The site on this target, an excisionase-family DNA binding domain protein from Ruminococcus, is crowded with arginines and lysines, interspersed with a few glutamates and hydrophobic side chains. A binder has to accommodate those long, flexible, charged groups while still finding something firm to pack against. The binder here is an antibody Fv, numbered sequentially along each chain. All structures and outcomes below are unverified predictions from a structural model.

Target sequence: MALTKKSYNKMFKNYPDVVSAKDVAEMVGIGLKKAYRLLRTGEIRAFRCGNTFKAAKIEVIEYIYVRQCAQQKGDDPDKK

Starting binder: VH: DVQLVESGGGLVQPGGSRKLSCSASGFTFSSYEMHWVRQAPEKGLEWVAYIVDSGSEQYYADTVKGRFTISRDDPKNTLFLQMTSLRSEDTAMYYCVRVGWGDGSPLLDFWGQGTTLTVSS VL: DIVMTQATSSVPVTPGESVSISCRSSKSYPGNYALKLLYWFLQRPGQSPQLLIYRGSNRFSGVPDRFSGSGSGTAFTLTISRLEAEDVGVYYCMQTSEDSFTFGAGTKLELK

Predicted complex (target, then binder):
């Protein structure tokens, strides 16, 4: 069963509202290099602070949720 | 004021090698990620490669992996594309592209005039 | 890999009319997530491509408000209201992913 966005909010309650690339890697369960790629390409909406990237926690949760839904359905969720 | 000028194209035989250059001016080159994007008449626009602002990471389209190398020389404000094992399908206009940033997204916001590579037997 | 499809290769147009250019992505996400990864470019005759729209609907600096982007699911539209002669050229959609930047084949607007 796919988790809801509210369930992800609870799961990540101890992360700050603005997260680092390291936090993104931990939350998504990926390597740091891949986390930077998601931020650099805009797959996860981010803002740049010099050479570092930050993202709102809600954007990371949206990314996780969207990928989980696509994997479970296999098709366009807008069929309904 | 921003300028990107590509060079190094021309006619090359299949299997050959070529190095493209892009000279940048009018902005702080070292602060920007840079891309190569190519345009073949039959296929339109195709992303080729990008290099991060620090130069430490490079990414390539599957169609060029193992054959092309993107690099930068920040003191000289120059971007490079080293191409080897060239094929006829590499025939294209090659654009040097600067990547800006807006609303959390990379912006391919300035493109050079391009340099034409022709791979012909 | 994402495949971006612009089914219409050419559209004859007349200044003053409104025209829509369609683009479809092979990859689907819930709601409008895919739209946030969508870009539009214009290549006028003899010129390099220029950025028009990013994040599906945001106009790049200097782009007139007659250009608007929209979409949902896998279907995206660029609409040009009150078309001007200088708007002719080839329009490309593009979608980003972690590994790639994928362009559609282009849709040419030409006078007549």
């Amino acid at each position: 069963m796919a988790l809801t966005k509210k369930s992800y909010n609870k799961m990540f309650k101890n992360y700050p509202d603005v997260v680092s690339a390291k936090d993104v890697a931990e939350m998504v369960g990926i390597g740091l290099k891949k986390a930077y790629r998601l931020l650099r390409t805009g797959e996860i909406r981010a803002f740049r602070c010099g050479n570092t990237f930050k993202a709102a926690k809600i954007e990371v949760i949206e990314y996780i949720y969207v990928r989980q839904c696509a994997q479970q359905k296999g098709d366009d969720p807008d069929k309904k | 004021d921003v300028q990107l000028v590509e060079s190094g194209g021309g006619l090359v035989q299949p299997g050959g090698s070529r190095k493209l250059s892009c000279s940048a001016s009018g902005f702080t080159f070292s602060s920007y990620e840079m891309h190569w994007v190519r345009q073949a008449p039959e296929k339109g626009l195709e992303w080729v490669a990008y290099i991060v602002d620090s130069g430490s990471e490079q990414y390539y389209a599957d169609t060029v992996k193992g054959r092309f190398t993107i690099s930068r020389d920040d003191p000289k404000n120059t971007l490079f594309l080293q191409m080897t094992s060239l094929r006829s399908e590499d025939t294209a206009m090659y654009y040097c592209v600067r990547v800006g940033w807006g609303d959390g997204s990379p912006l391919l916001d300035f493109w050079g005039q391009g340099t034409t590579l022709t791979v012909s037997s | 890999d994402i495949v971006m499809t612009q089914a219409t290769s050419s559209v004859p147009v007349t200044p003053g009319e409104s025209v829509s250019i369609s683009c479809r992505s092979s990859k689907s996400y819930p709601g409008n997530y895919a739209l946030k990864l969508l870009y539009w470019f214009l290549q006028r005759p003899g010129q390099s491509p220029q950025l028009l729209i990013y994040r599906g609907s945001n106009r790049f600096s200097g782009v007139p408000d007659r250009f608007s982007g929209s979409g949902s699911g896998t279907a995206f539209t660029l609409t040009i209201s009150r078309l001007e002669a200088e708007d002719v050229g080839v329009y490309y959609c593009m979608q980003t992913s972690e590994d790639s930047f994928t362009f559609g084949a282009g849709t040419k607007l030409e006078l007549k």

Round 1 makes heavy-chain W101R + light-chain L37P, and the binder's predicted affinity falls steeply. In the parent sequence, the best design so far, heavy-chain Trp101 lies against the target's Arg40, Ala46, Arg48 and Phe53 and hydrogen-bonds to the Ala46 backbone. Light-chain Leu37 rests on the target's Glu43. The variant cannot be placed with confidence. An arginine between two target arginines probably meets repulsion, and proline may distort CDR-L1, but the two effects cannot be separated.

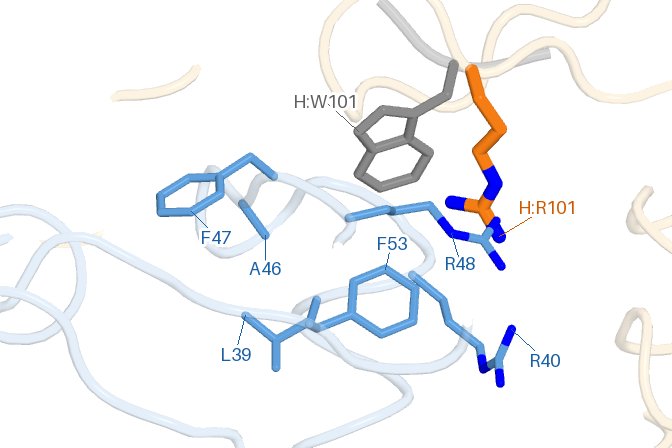
Heavy-chain W101R, laid onto the parent's pose near target Arg40, Arg48 and Phe53, with the old side chain gray, the new one orange and target residues blue. Throughout, dashed lines are the polar contacts of just the one model drawn; the text follows the consensus of the predictions, so the two can differ.

Round 2 tries heavy-chain G104S + light-chain R55Q, which the model says weakens the interface. Heavy-chain Gly104 only grazes the target's Gly42, Arg45 and Ala46, while light-chain Arg55 packs against target Arg45 despite their shared charge. Removing that repulsion might seem helpful, yet no reliable pose emerges. The lost packing may matter, or CDR-H3 may need glycine's flexibility.

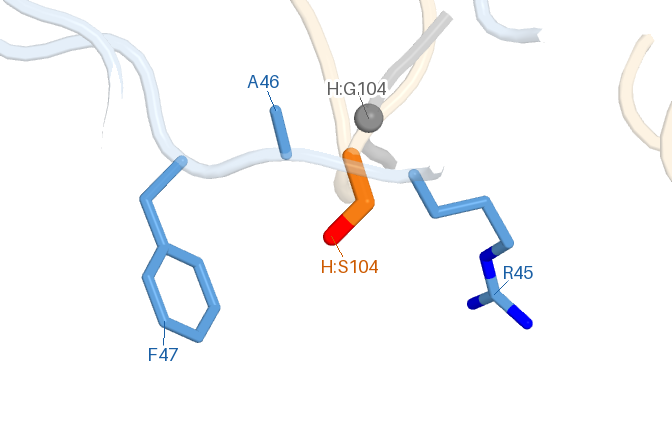
Heavy-chain G104S beside target Arg45, Ala46 and Phe47.

In round 3, following light-chain L35F, the binder is expected to hold the target more tightly. Neither leucine nor phenylalanine makes a lasting target contact here. Nearby, light-chain Tyr29 gains a hydrogen bond to target Arg67, and light-chain Tyr33 stops packing on target Glu62. The benefit seems indirect, perhaps through a reshaped CDR-L1. The replacement enters the parent sequence.

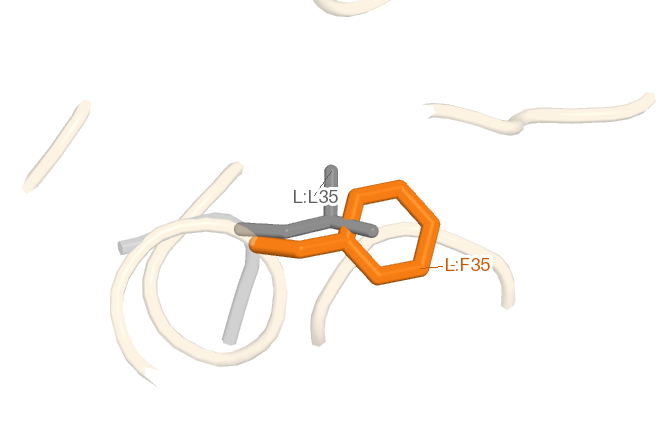
Light-chain L35F, with no target residue close enough to be drawn.

Round 4 introduces heavy-chain W101Y + light-chain G31D, increasing predicted affinity. Heavy-chain Tyr101 retains tryptophan's packing on target Ala46, Arg48 and Phe53, trades Arg40 for Phe47, and hydrogen-bonds to the backbone of Leu39 and Ala46. Tyrosine thus offers both a flat face and a polar tip. Light-chain Asp31, where glycine had no stable contact, forms a salt bridge with target Lys5, though it also presses against the like-charged Glu62. Either replacement could account for the gain, and both are carried forward.

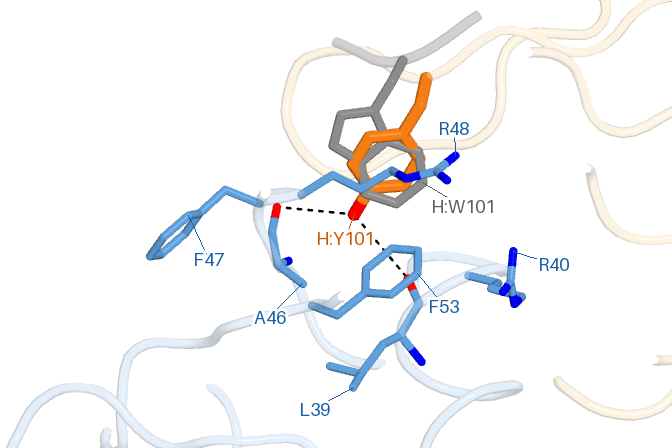
Heavy-chain W101Y among target Leu39, Arg40, Ala46, Phe47, Arg48 and Phe53.

Where round 5 makes heavy-chain D53Y + Y59N + D103G, modelled affinity drops sharply. In the parent's heavy chain, Asp53 pairs with target Arg40 and Arg48, Tyr59 packs on Lys33 and Arg37, and Asp103 pairs with Arg45. The variant has no dependable pose. Stripping two carboxylates from a binder facing so much positive charge is a plausible cause, though no single replacement can be blamed.

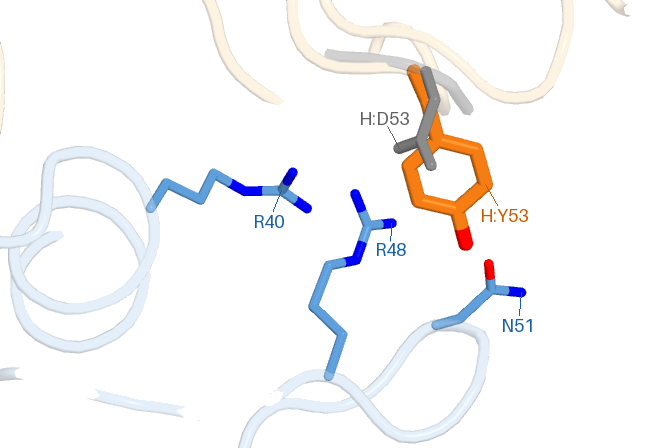
Heavy-chain D53Y, laid onto the parent's pose near target Arg40, Arg48 and Asn51.

Round 6 tests light-chain D31Y + S97Y, and the model says the interface weakens greatly. Light-chain Tyr31 packs on target Tyr65 but gives up the Lys5 salt bridge, and light-chain Pro30 loses its own contact with Tyr65. Light-chain position 97 barely reaches the target as either serine or tyrosine. Heavy-chain Glu33 gains packing on target Arg40, but the added rings apparently bring too little to offset the lost charge pair, or their bulk disturbs the loops.

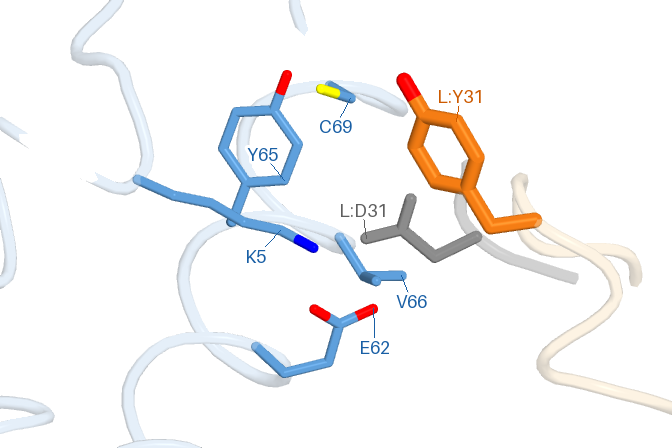
Light-chain D31Y with target Lys5, Glu62, Tyr65, Val66 and Cys69.

Following heavy-chain E33D in round 7, the binder is predicted to bind less tightly. Heavy-chain Glu33, which formed salt bridges in the starting design, only brushes target Arg40 in this parent. The shorter aspartate does form a salt bridge with Arg40, but heavy-chain Tyr101 loses its hydrogen bond to the target's Leu39 backbone. The new ion pair may come at the expense of the neighbouring fit, and the parent stands.

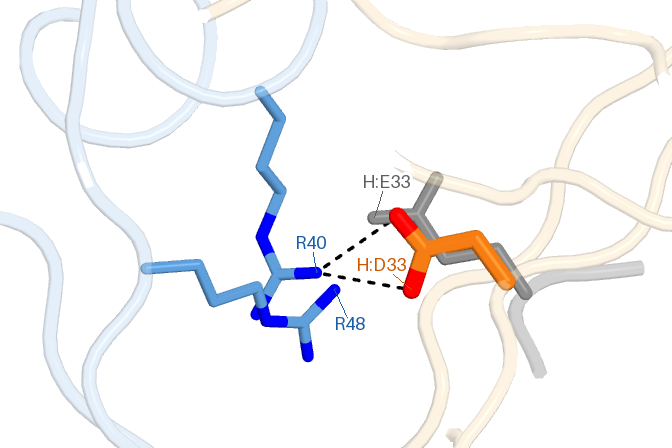
Heavy-chain E33D near target Arg40 and Arg48.

Round 8 introduces heavy-chain Y101L + light-chain Y29L, greatly decreasing computed affinity. Heavy-chain Tyr101 supplies ring packing and hydrogen bonds around target Ala46, while light-chain Tyr29 packs on target Val66 and Arg67 and hydrogen-bonds to the latter. Leucine has neither a flat face nor a hydroxyl, which may explain why the model finds no convincing pose. The cost of each replacement alone is unknown.

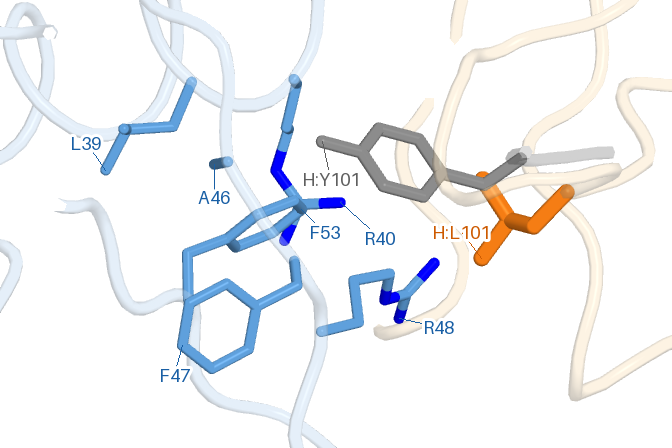
Heavy-chain Y101L, laid onto the parent's pose near target Leu39, Ala46, Arg48 and Phe53.

With heavy-chain D103Y + light-chain Y29N + T96A in round 9, predicted affinity plunges. Three polar interactions are at stake: heavy-chain Asp103 with target Arg45, light-chain Tyr29 with target Arg67, and light-chain Thr96 with the backbone of target Thr41. The variant's pose is uncertain, so any of these could be responsible.

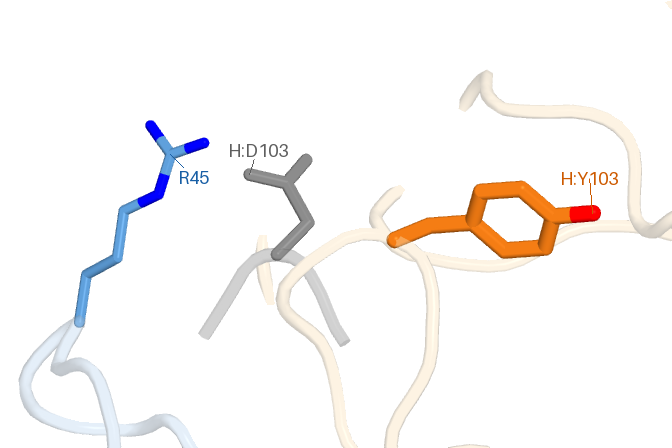
Heavy-chain D103Y, laid onto the parent's pose beside target Arg45.

Round 10 makes heavy-chain D53G alone, and the model says the interface is much weaker. The aspartate bridges target Arg40 and Arg48, whereas glycine offers them nothing and leaves no trustworthy pose. This carboxylate appears to be an anchor, and its loss could by itself explain round 5.

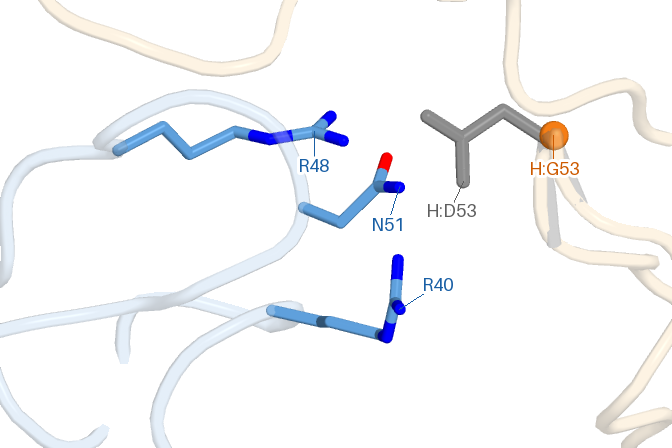
Heavy-chain D53G, laid onto the parent's pose near target Arg40, Arg48 and Asn51.

In round 11, following heavy-chain D103L, the binder is expected to bind far less tightly. Leucine is roughly aspartate's shape but cannot form its salt bridge with target Arg45, and the complex is no longer confidently modelled. Glycine, tyrosine and leucine here all appear in much poorer variants, consistent with a need for negative charge, though only leucine is tested alone.

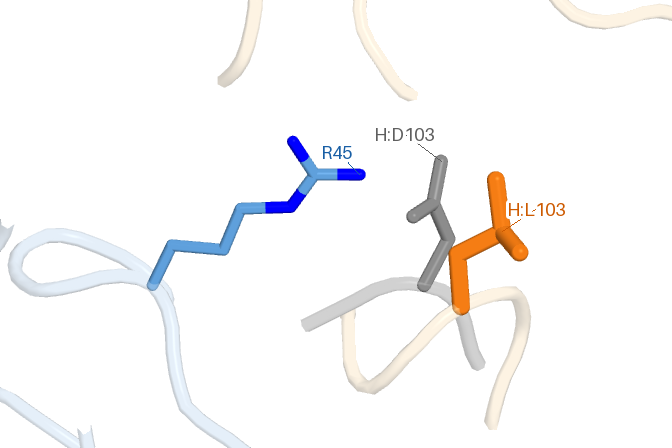
Heavy-chain D103L, laid onto the parent's pose beside target Arg45.

Round 12 introduces heavy-chain E33D + Y50W + light-chain D99Q, raising predicted affinity. Heavy-chain Tyr50 only skims target Arg37 and Thr41, whereas the larger tryptophan packs on both and on Arg40. Heavy-chain Asp33 again pairs with Arg40, and heavy-chain Glu57 gains a salt bridge to target Lys33. Light-chain position 99 remains at the fringe of target Arg37. Since E33D alone was unfavorable, the gain presumably depends on its companions. The added tryptophan packing is a plausible but untested explanation. All three join the parent sequence.

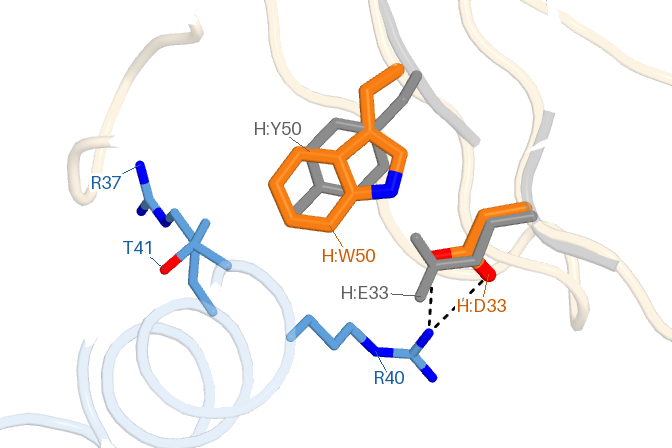
Heavy-chain Y50W + E33D with target Arg37, Arg40 and Thr41.

Where round 13 makes light-chain E98L, predicted affinity is roughly preserved. Leucine gives up the salt bridge to target Lys34, but keeps the packing on Leu38 and the backbone hydrogen bond to Glu43. It also adds packing and a backbone hydrogen bond with target Arg37. The exchanges seem to balance, and the parent keeps glutamate.

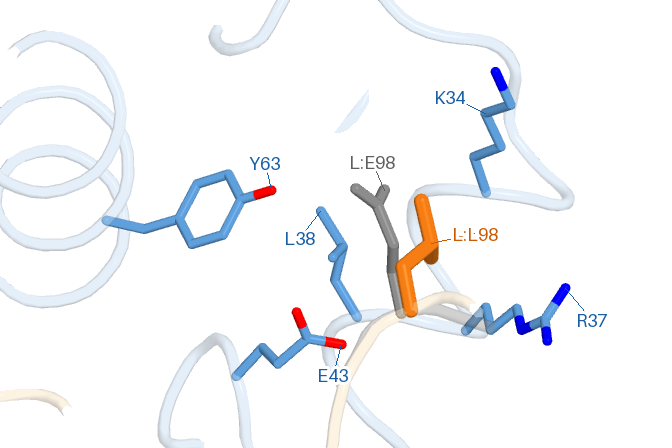
Light-chain E98L near target Lys34, Arg37, Leu38 and Glu43.

Round 14 tries heavy-chain Y59P, which the model says leaves the interface about as strong. Proline packs on target Arg37 as tyrosine does, while heavy-chain Glu57 switches its salt bridge from target Lys33 to Arg37. An aromatic ring seems dispensable here, but with no clear gain the parent is unchanged.

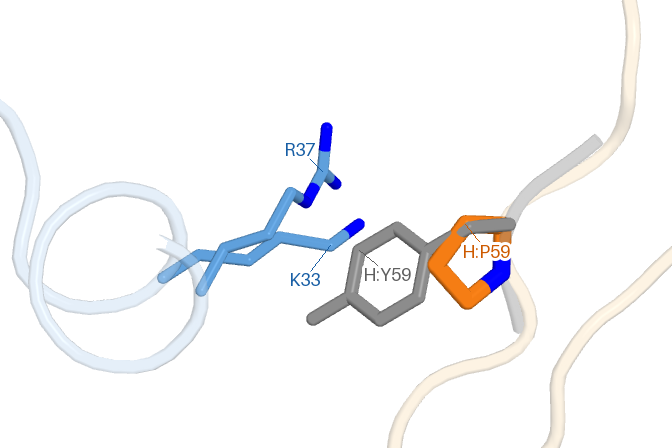
Heavy-chain Y59P beside target Lys33 and Arg37.

Following heavy-chain Y101K + light-chain Y29L in round 15, the binder is predicted to bind much less tightly. Heavy-chain Tyr101 packs among target Arg40, Ala46, Arg48 and Phe53, and light-chain Tyr29 against target Val66, Arg67 and Ala70. Both rings and their hydrogen bonds are removed, and no confident placement remains. Lysine between two arginines is probably repelled, although Y29L may contribute, as in round 8.

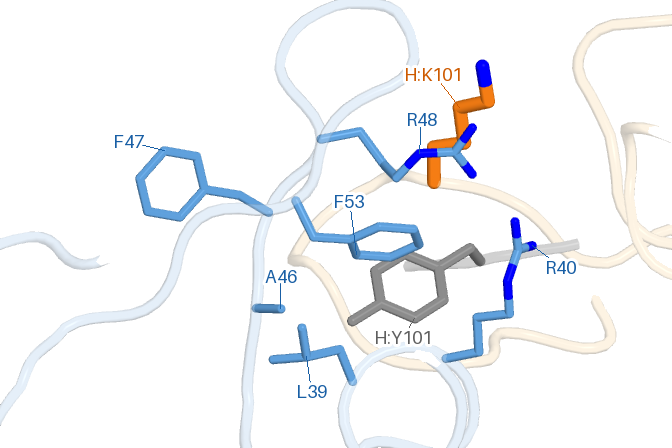
Heavy-chain Y101K, laid onto the parent's pose near target Arg40, Arg48 and Phe53.

The best design overall comes from round 12 and carries heavy-chain E33D + Y50W + W101Y and light-chain G31D + L35F + D99Q. Its predicted binding is far stronger than the starting design's, and its interface is confidently modelled.

Final binder: VH: DVQLVESGGGLVQPGGSRKLSCSASGFTFSSYDMHWVRQAPEKGLEWVAWIVDSGSEQYYADTVKGRFTISRDDPKNTLFLQMTSLRSEDTAMYYCVRVGYGDGSPLLDFWGQGTTLTVSS VL: DIVMTQATSSVPVTPGESVSISCRSSKSYPDNYAFKLLYWFLQRPGQSPQLLIYRGSNRFSGVPDRFSGSGSGTAFTLTISRLEAEDVGVYYCMQTSEQSFTFGAGTKLELK

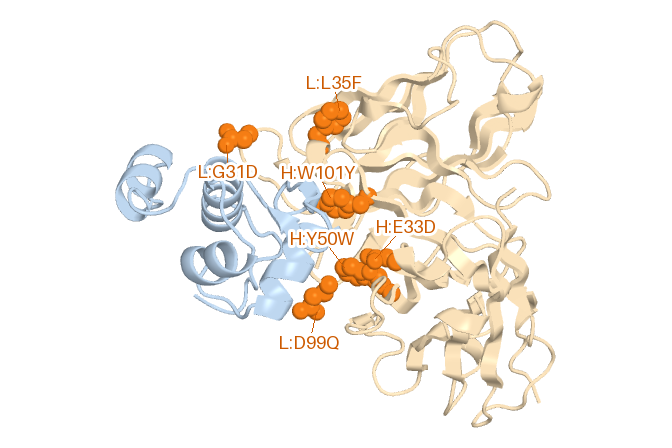
The whole final complex, with the target pale blue, the binder pale orange and the side chains that differ from the start as orange spheres.

The predictions favor carboxylates and aromatic rings placed around the target's arginines. Heavy-chain position 53 wants aspartate, to pair with target Arg40 and Arg48. Heavy-chain Asp103 is also worth keeping, although its salt bridge to Arg45 is not a firm contact in the final model. Tyrosine suits heavy-chain position 101, beside target Ala46 and Phe53, and tryptophan suits heavy-chain position 50, across target Arg37, Arg40 and Thr41. In the light chain, the favored arrangement has Tyr29 on target Val66 and Arg67, Asp31 facing Lys5, Thr96 bonded to the Thr41 backbone, and Phe35 helping indirectly. Apart from Phe35, the evidence for these rings and light-chain residues comes from combined replacements. Heavy-chain position 59 tolerates proline, and light-chain position 98 tolerates leucine.

The predictions argue against neutralizing heavy-chain Asp53 or Asp103 and, less conclusively, against basic or aliphatic side chains at heavy-chain position 101 or losing the ring of light-chain Tyr29. They also caution against counting on a new salt bridge alone, since heavy-chain Asp33 is favored only alongside other replacements.